# Fitting a nanobody to a Nudix protein

How do you grip a surface that is both oily and charged? At this site, aromatic rings and a proline lie among lysines, an arginine and acidic side chains. A binder has to cover the nonpolar parts while leaving the charges either paired or in water.

Our target is a Nudix hydrolase domain-containing protein from the Patescibacteria group, possibly just one domain of it, and our binder is a nanobody. Every structure and binding outcome here is predicted by computation, and none is measured.

The target: MEEKINNRPAIGVATVVVKNKKILIGRDTRKGKDVYGVPGGHWENGESLKECAVREVKEESGIKCDNIKLISVYDFYREDKQKNYVTIGMKADYQSGELKNLKEEGRLEWDWYSVDEALKLNLFPADKILIKRYSSGVIFE

The starting nanobody: EVQLVESGGGLVQAGGSLRLSCVASGIKVRYSYMAWYRQPPGNERDWVATIFSDTIDDADSVKGRFTVSRDNAKNTLYLQMNSLEPEDTATYYCWDFFAEIWGQGTLVTVSS

In silico complex, binder last:
């Protein structure tokens, strides 16, 4: 019973934020790795999935977005946690604000990329799938 | 405790081949999110290729020449390097994204 409750799947939200035909991508260089992704994080109790998307975009990148739409559902397994994860992929429009980049202490450096530029980067796998679905219109396979 | 140990580096002539190994302990490569990176002399560490589940992704600079694979029984990640060029000279590292750990690297030198 307790193990069953503690080992339930985790749900995250990842969002493609669009401004002037470009998408928001963050670069994570902590610990010498160079990996790219979209804003996202865990879905928390007390919020809708759309609210999670807006919150995570704001918390991580500093900007406000609107017009949230579902564009992807992607699941994977993390053996180190012995847990399934589901990422709910969203598309959103840039509304306002300026990117907050935490260079020295920062985990992510945000900038705007064309889809073609983004797909050449070392993206997190789930985010690469999300970006492809954004450009193609396929939601789930 | 997670540990990654690379091996298989060495001196090779241009056009040659090498296979690098990354032996893992404390994690299972079958379920891991892992990558090869390389650091050319005097330069920053560059991404080479990633494997996660059945998905493999590689940098344009090594496309068609390098192949990543794994042997779950030996808990080992491989990088097969073919058609090596002098520009491939670097220390090669494996990295596990979930454990956030680097190996100590193996040196590959490609002579012209």
């Amino acid at each position: 019973m307790e193990e069953k409750i503690n080992n339930r799947p985790a749900i995250g939200v990842a969002t493609v934020v669009v401004k002037n035909k470009k998408i928001l991508i963050g670069r994570d260089t902590r610990k010498g790795k160079d990996v790219y992704g979209v804003p996202g994080g865990h879905w928390e109790n007390g919020e809708s999935l759309k609210e999670c998307a807006v919150r995570e975009v704001k918390e991580e990148s500093g900007i406000k977005c609107d017009n949230i739409k579902l564009i992807s559902v992607y699941d994977f397994y993390r053996e180190d946690k012995q847990k399934n994860y589901v990422t709910i992929g969203m598309k959103a429009d840039y509304q306002s604000g300026e990117l907050k980049n935490l260079k020295e202490e920062g985990r992510l450096e945000w900038d705007w990329y064309s889809v073609d530029e983004a797909l050449k980067l070392n993206l997190f796998p789930a985010d690469k799938i999300l970006i492809k679905r954004y450009s193609s219109g396929v939601i789930f396979e | 405790e997670v540990q990654l140990v690379e091996s298989g580096g060495g001196l090779v002539q241009a056009g040659g081949s090498l296979r690098l190994s990354c032996v893992a302990s404390g994690i299972k490569v079958r379920y891991s999110y892992m990558a090869w990176y390389r650091q050319p002399p005097g330069n920053e560490r560059d991404w080479v290729a990633t494997i996660f589940s059945d998905t493999i992704d590689d940098a344009d600079s090594v496309k068609g020449r390098f192949t990543v694979s794994r042997d779950n029984a030996k808990n080992t990640l491989y990088l097969q390097m073919n058609s090596l060029e002098p520009e491939d000279t670097a220390t090669y590292y494996c990295w596990d994204f979930f454990a956030e750990i680097w190996g100590q690297g193996t040196l590959v030198t490609v002579s012209s």

Numbering runs sequentially along each chain, without an antibody scheme. Mutations are always in the nanobody, and each step is compared with the incumbent, the best design so far.

## The binding loops and the Pro125 patch

We begin in CDR2, changing Phe52 to Gln, and the modelled interaction gets weaker. The phenylalanine lies against target Phe76 and Pro125, while glutamine keeps only the proline. Contacts also shift around CDR1 and CDR3, but a reasonable inference is that a polar amide covers this nonpolar patch poorly. Phe52 stays.

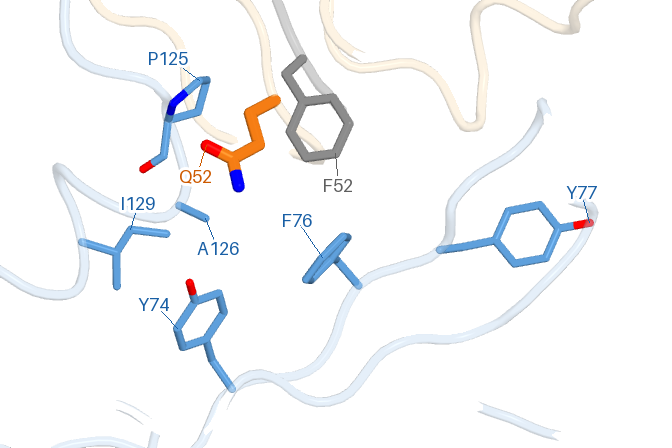
Phe52 to Gln near target Phe76 and Pro125, with the old side chain gray, the new one orange and target residues blue. Each close-up shows one of several predicted models, with close polar atoms joined by dashes; a bond that most other predictions lack is treated as absent in the text.

Next come Tyr31 to Asn in CDR1, with Phe97 to Gln and Glu100 to Pro in CDR3. The modelled interaction becomes much weaker. In the incumbent, Tyr31 rests on target Glu79, Phe97 lies against target Lys33 and Val35, and Glu100 forms a salt bridge with target Lys31. The variant gives up ring surfaces and a charge, and proline restricts the backbone. It cannot be placed reliably on the target, so we drop it without knowing which mutation matters most.

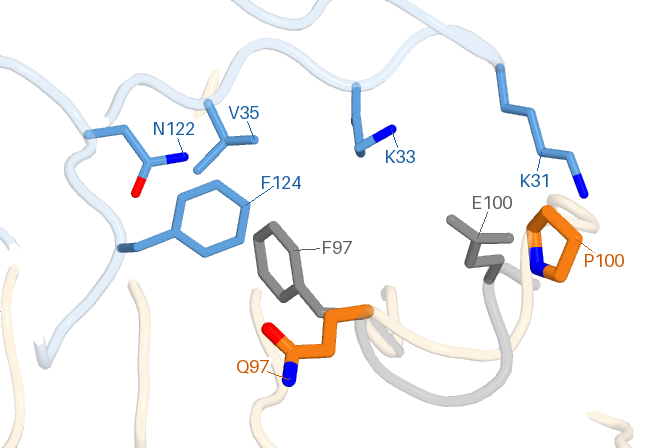
Phe97 to Gln and Glu100 to Pro, laid onto the incumbent's pose near target Lys31, Lys33 and Val35.

Now take Tyr33 to Ser in CDR1, together with Phe52 to Ile and Phe97 to Asn. Here too the modelled interaction weakens sharply. Tyr33 normally covers target Phe124 and Pro125, and Phe52 meets that same proline. Removing these rings along with Phe97 probably strips away too much nonpolar surface, though no dependable pose emerges to show us. We keep the starting design.

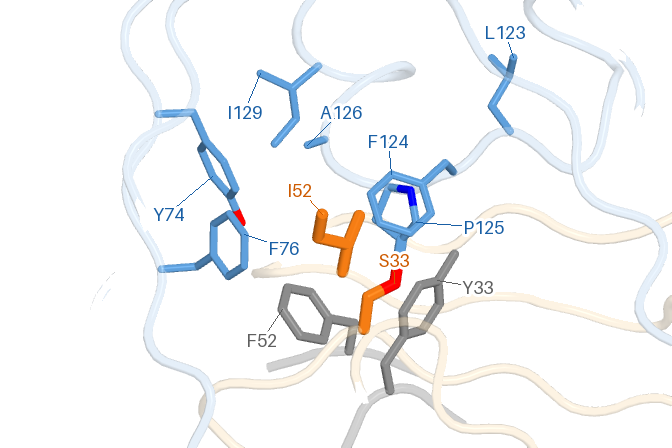
Phe52 to Ile and Tyr33 to Ser, with target Phe76, Phe124 and Pro125.

Changing Glu100 to Asp on its own gives a weaker modelled interaction. Aspartate has the same charge on a chain one carbon shorter. It preserves the salt bridge to target Lys31 but no longer lies along that residue, and new contacts elsewhere do not compensate. Reach seems to matter as well as charge, so glutamate remains.

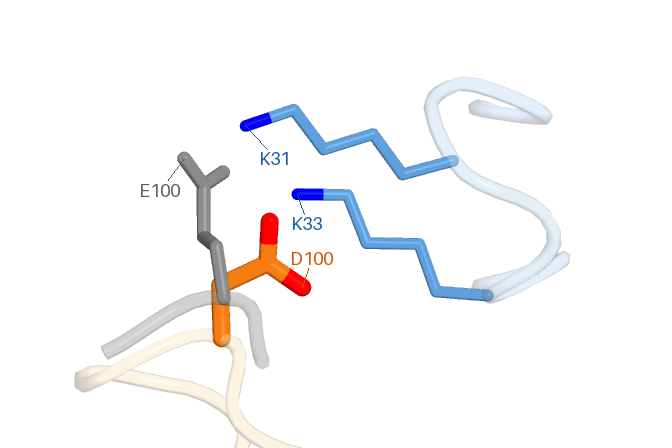
Glu100 to Asp beside target Lys31 and Lys33.

The next step touches each loop: Tyr33 to Asn, Asp57 to Gly in CDR2, and Phe98 to Asn in CDR3. The modelled interaction comes out far weaker. These mutations remove the ring over target Phe124 and Pro125, the acid paired with target Lys128, and the ring against target Arg78 and Asp80. Any of those losses could contribute, and the variant's position is too uncertain to read new contacts. None is kept.

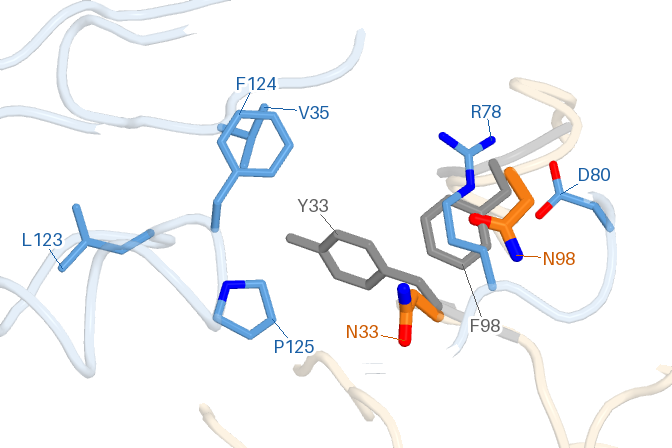
Tyr33 to Asn and Phe98 to Asn, laid onto the incumbent's pose near target Arg78, Asp80, Phe124 and Pro125.

## The aromatic center and its borders

With Phe98 to Trp, the modelled interaction gets stronger. Tryptophan retains the contacts with target Arg78 and Asp80 and also reaches target Phe76 and Phe124. Its larger ring system appears to fill space that phenylalanine leaves open, linking the charged border to the aromatic center. This design becomes the incumbent.

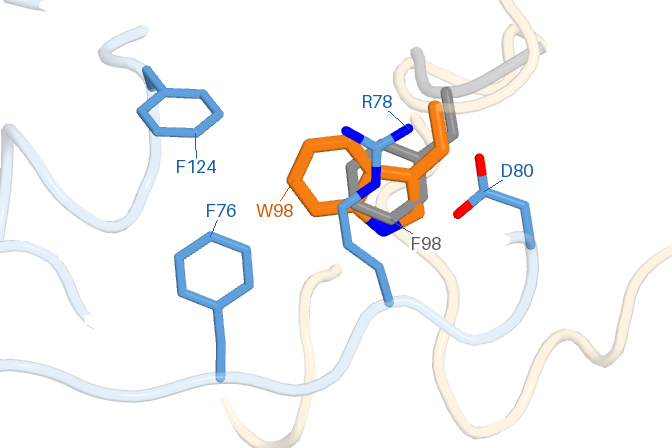
Phe98 to Trp among target Phe76, Arg78, Asp80 and Phe124.

We then pair Thr50 to Trp in CDR2 with Phe97 to Leu, and the modelled interaction is much weaker. The small threonine hydrogen-bonds to target Asn122, while Phe97 touches target Val35. Tryptophan may crowd a snug polar contact, or leucine may substitute poorly for the ring. Without a trustworthy pose we cannot tell, and both mutations are discarded.

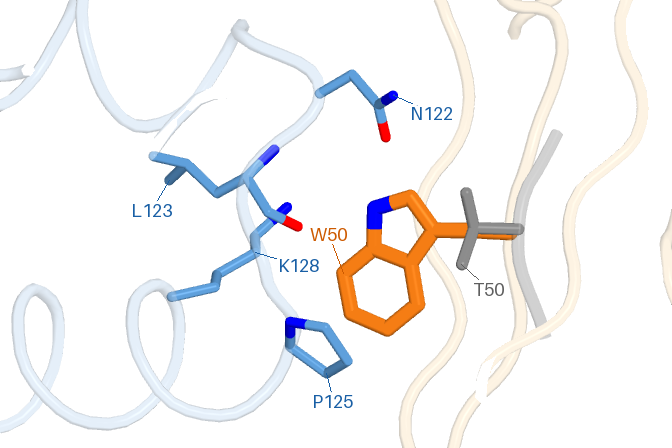
Thr50 to Trp near target Asn122, Leu123, Pro125 and Lys128.

Tyr33 to Phe, alone, weakens the modelled interaction. Both rings sit against target Phe124 and Pro125, so the contacts do not explain the difference. The only chemical change is loss of the hydroxyl, which the prediction apparently favors. We retain tyrosine.

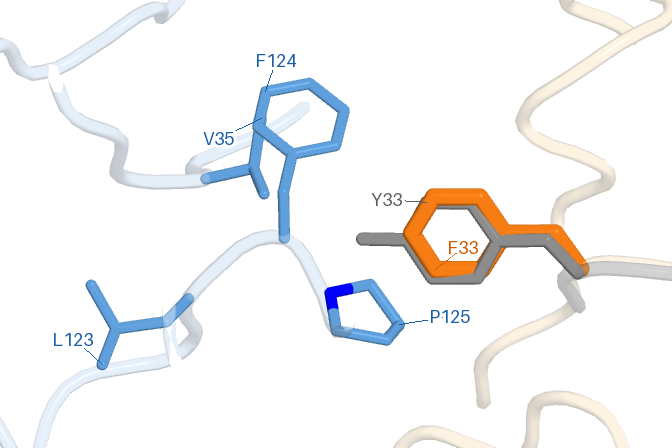
Tyr33 to Phe beside target Phe124 and Pro125.

In CDR2, Thr55 to Val leaves the modelled interaction essentially unchanged. Threonine has no consistent target partner here. Valine, similar in shape with a methyl replacing the hydroxyl, just grazes target Tyr74, Pro125 and Ile129. Those neighbors suit a nonpolar group, but perhaps the contact is too light to help. The incumbent stands.

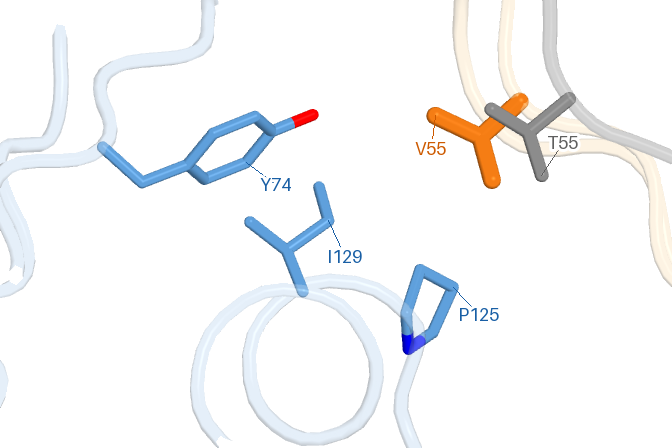
Thr55 to Val near target Tyr74, Pro125 and Ile129.

Combine Tyr33 to Phe, Thr55 to Val and Glu100 to Asp, and the modelled interaction weakens greatly. Phe33 keeps the tyrosine's partners and Val55 meets target Ile129. Asp100, however, only brushes target Lys31, with no salt bridge, and the nanobody's framework Trp102 loses its hydrogen bond to that lysine's backbone. The mutations at 33 and 100 are each unfavorable in earlier steps, so their costs may be adding up. We set this variant aside.

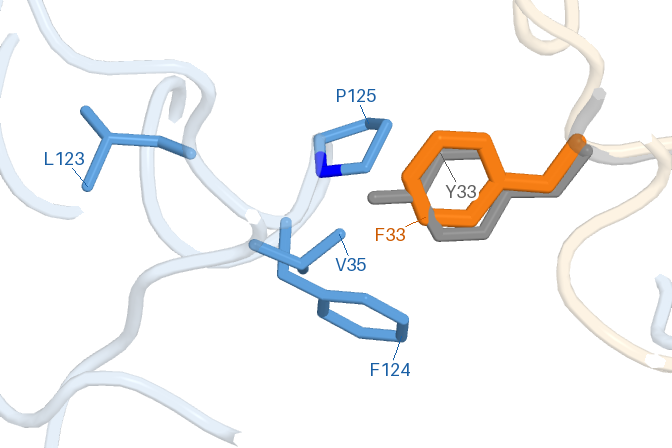
Tyr33 to Phe with target Val35, Leu123, Phe124 and Pro125.

## The target strand and the charged rim

Our next step makes Lys28 to Arg in CDR1, plus Phe52 to Met and Ser53 to Gln in CDR2. The modelled interaction grows stronger. Lys28 simply touches target Glu79, whereas arginine adds a salt bridge. Flexible, nonpolar Met52 keeps target Phe76 and Pro125 and picks up Phe124. And where Ser53 has no lasting contact, the longer glutamine lies against target Phe76 and hydrogen-bonds to the backbone of target Tyr77, in the same strand. Each is a plausible contributor, but the credit belongs to the group, and all three carry forward.

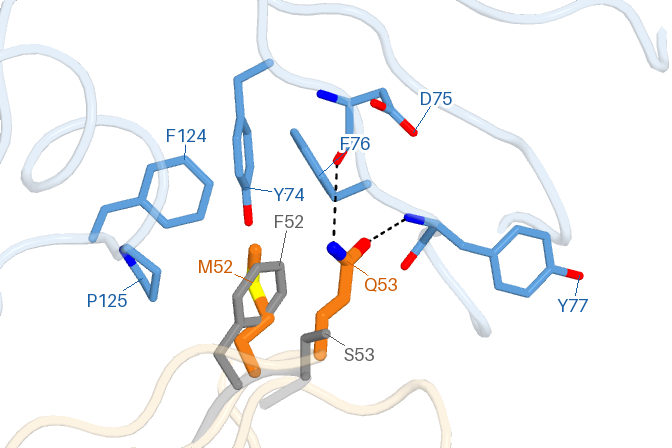
Phe52 to Met and Ser53 to Gln, with target Phe76, Tyr77, Phe124 and Pro125.

Back in CDR3, Glu100 to Gln makes the modelled interaction far weaker. Glutamine has glutamate's length without its charge. It loses target Lys31 altogether and only skims target Lys33, while the nanobody's framework Tyr37 and Trp102 lose contacts with the same target loop. Together with the aspartate result, this suggests that the position needs both a negative charge and enough reach. Glu100 stays.

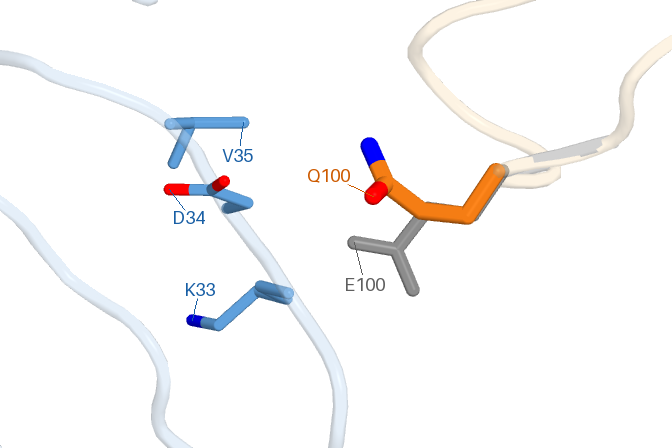
Glu100 to Gln near target Lys33, Asp34 and Val35, with the incumbent laid onto the variant's pose.

Putting histidine into CDR1, as Arg28 to His and Tyr33 to His, leaves a much weaker modelled interaction. His28 hydrogen-bonds to target Glu79 but, being mostly neutral, does not reproduce the salt bridge. The smaller ring of His33 keeps target Pro125 and loses Phe124. The nanobody's Tyr31 also comes away from target Tyr77 and Glu79. The loop as a whole seems less well seated, although we cannot separate the two mutations. Neither is kept.

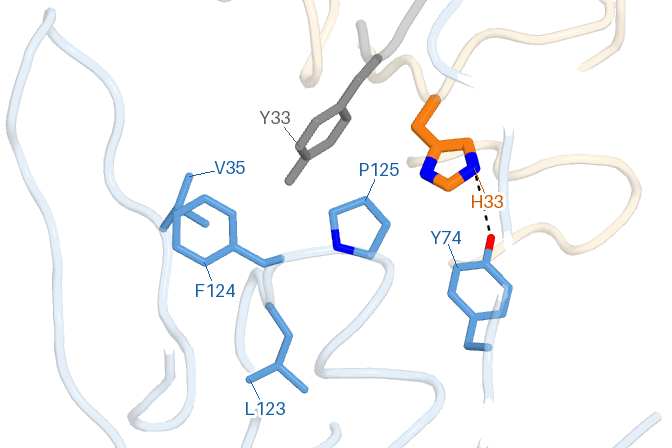
Tyr33 to His near target Leu123, Phe124 and Pro125.

## CDR2 between Tyr74 and Lys128

When Thr55 to Val is paired with Asp57 to Ser, the modelled interaction strengthens. In the incumbent, Thr55 touches only target Pro125, and Asp57 makes a salt bridge to target Lys128. Now valine nestles among target Tyr74, Pro125, Lys128 and Ile129. Ser57 hydrogen-bonds to the lysine, as does the backbone of the nanobody's Ile56. Our Gln53 also trades the backbone of target Tyr77 for a hydrogen bond to target Tyr74.

So a design can give up a salt bridge and still advance. The smaller serine may let the loop settle closer, but it is never tried alone, and valine's earlier neutral result comes from a different CDR2 sequence. We adopt the pair.

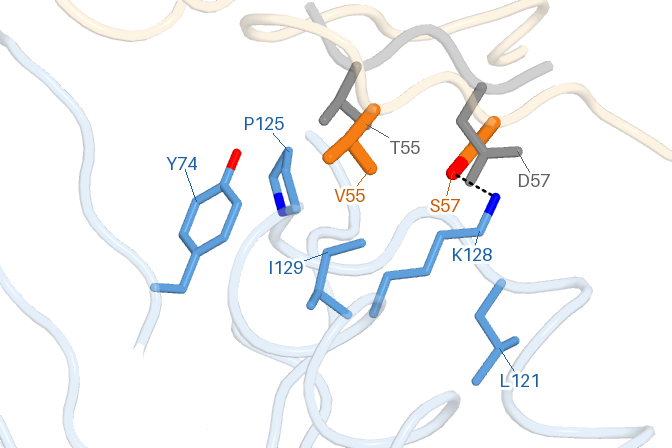
Thr55 to Val and Asp57 to Ser near target Tyr74, Pro125, Lys128 and Ile129.

Changing Gln53 to Leu produces a weaker modelled interaction. Both side chains lie against target Phe76, but leucine cannot make glutamine's hydrogen bonds to target Tyr74 and the backbone of target Asp75. The amide therefore seems to earn its place, even beside an aromatic ring, and we keep it.

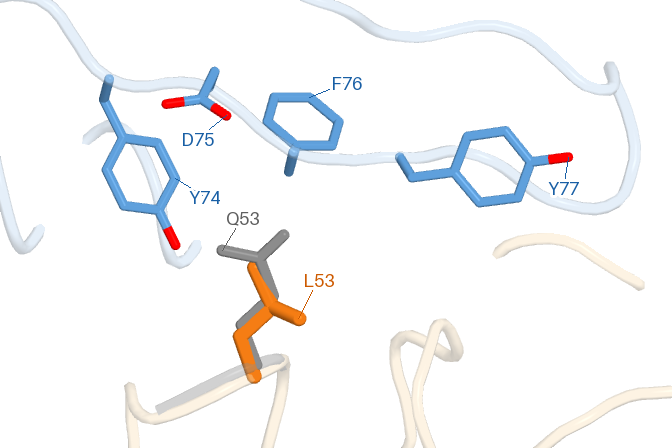
Gln53 to Leu beside target Tyr74, Asp75 and Phe76.

With Tyr31 to Phe, Tyr33 to Phe and Met52 to Leu together, the modelled interaction gets weaker. Phe31 retains target Tyr77 but loses Glu79. Phe33 still covers target Phe124 and Pro125, and Leu52 meets target Phe76 and Pro125 as methionine does. The lost glutamate contact may matter, but Tyr33 to Phe is already unfavorable alone, so we cannot convict the other mutations. The incumbent holds.

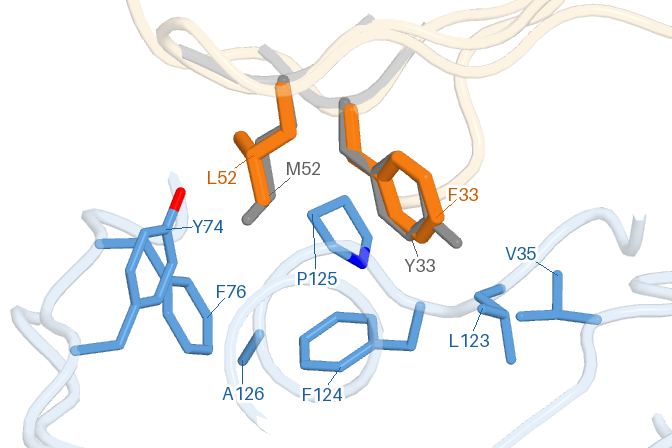
Met52 to Leu and Tyr33 to Phe around target Phe76, Phe124 and Pro125.

## The whole interface

The best design overall carries Lys28 to Arg, Phe52 to Met, Ser53 to Gln, Thr55 to Val, Asp57 to Ser and Phe98 to Trp. Its modelled interaction is far stronger than the starting nanobody's, and its interface is predicted with confidence.

Its sequence: EVQLVESGGGLVQAGGSLRLSCVASGIRVRYSYMAWYRQPPGNERDWVATIMQDVISDADSVKGRFTVSRDNAKNTLYLQMNSLEPEDTATYYCWDFWAEIWGQGTLVTVSS

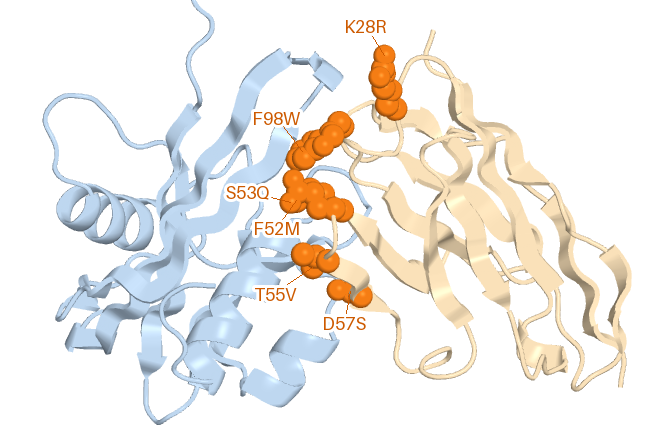
The final complex, with the target pale blue, the nanobody pale orange and side chains that differ from the start as orange spheres.

What does this target want? Over its Phe76, Phe124 and Pro125, the predictions favor broad, largely nonpolar cover: tryptophan at nanobody position 98, tyrosine with its hydroxyl at 33, and a hydrophobic side chain such as methionine at 52. Beside that center they favor a hydrogen-bonding glutamine at 53, and valine at 55 together with serine at 57, facing target Tyr74, Lys128 and Ile129.

At the rim, they favor a full-length acid at 100 for target Lys31. Arg28 pairs with target Glu79, though it is supported only as part of a group. The nanobody's Tyr31, Thr50 and Phe97 are sensible to retain, but are never tested singly. Its framework contributes too, with Trp47 at target Asn122, Asp60 at target Lys120, and Tyr37 and Trp102 at target Lys33.

The predictions argue against shortening or neutralizing Glu100, removing the polar groups at 33 or 53, putting glutamine at 52, or trading several interface rings for small polar side chains at once.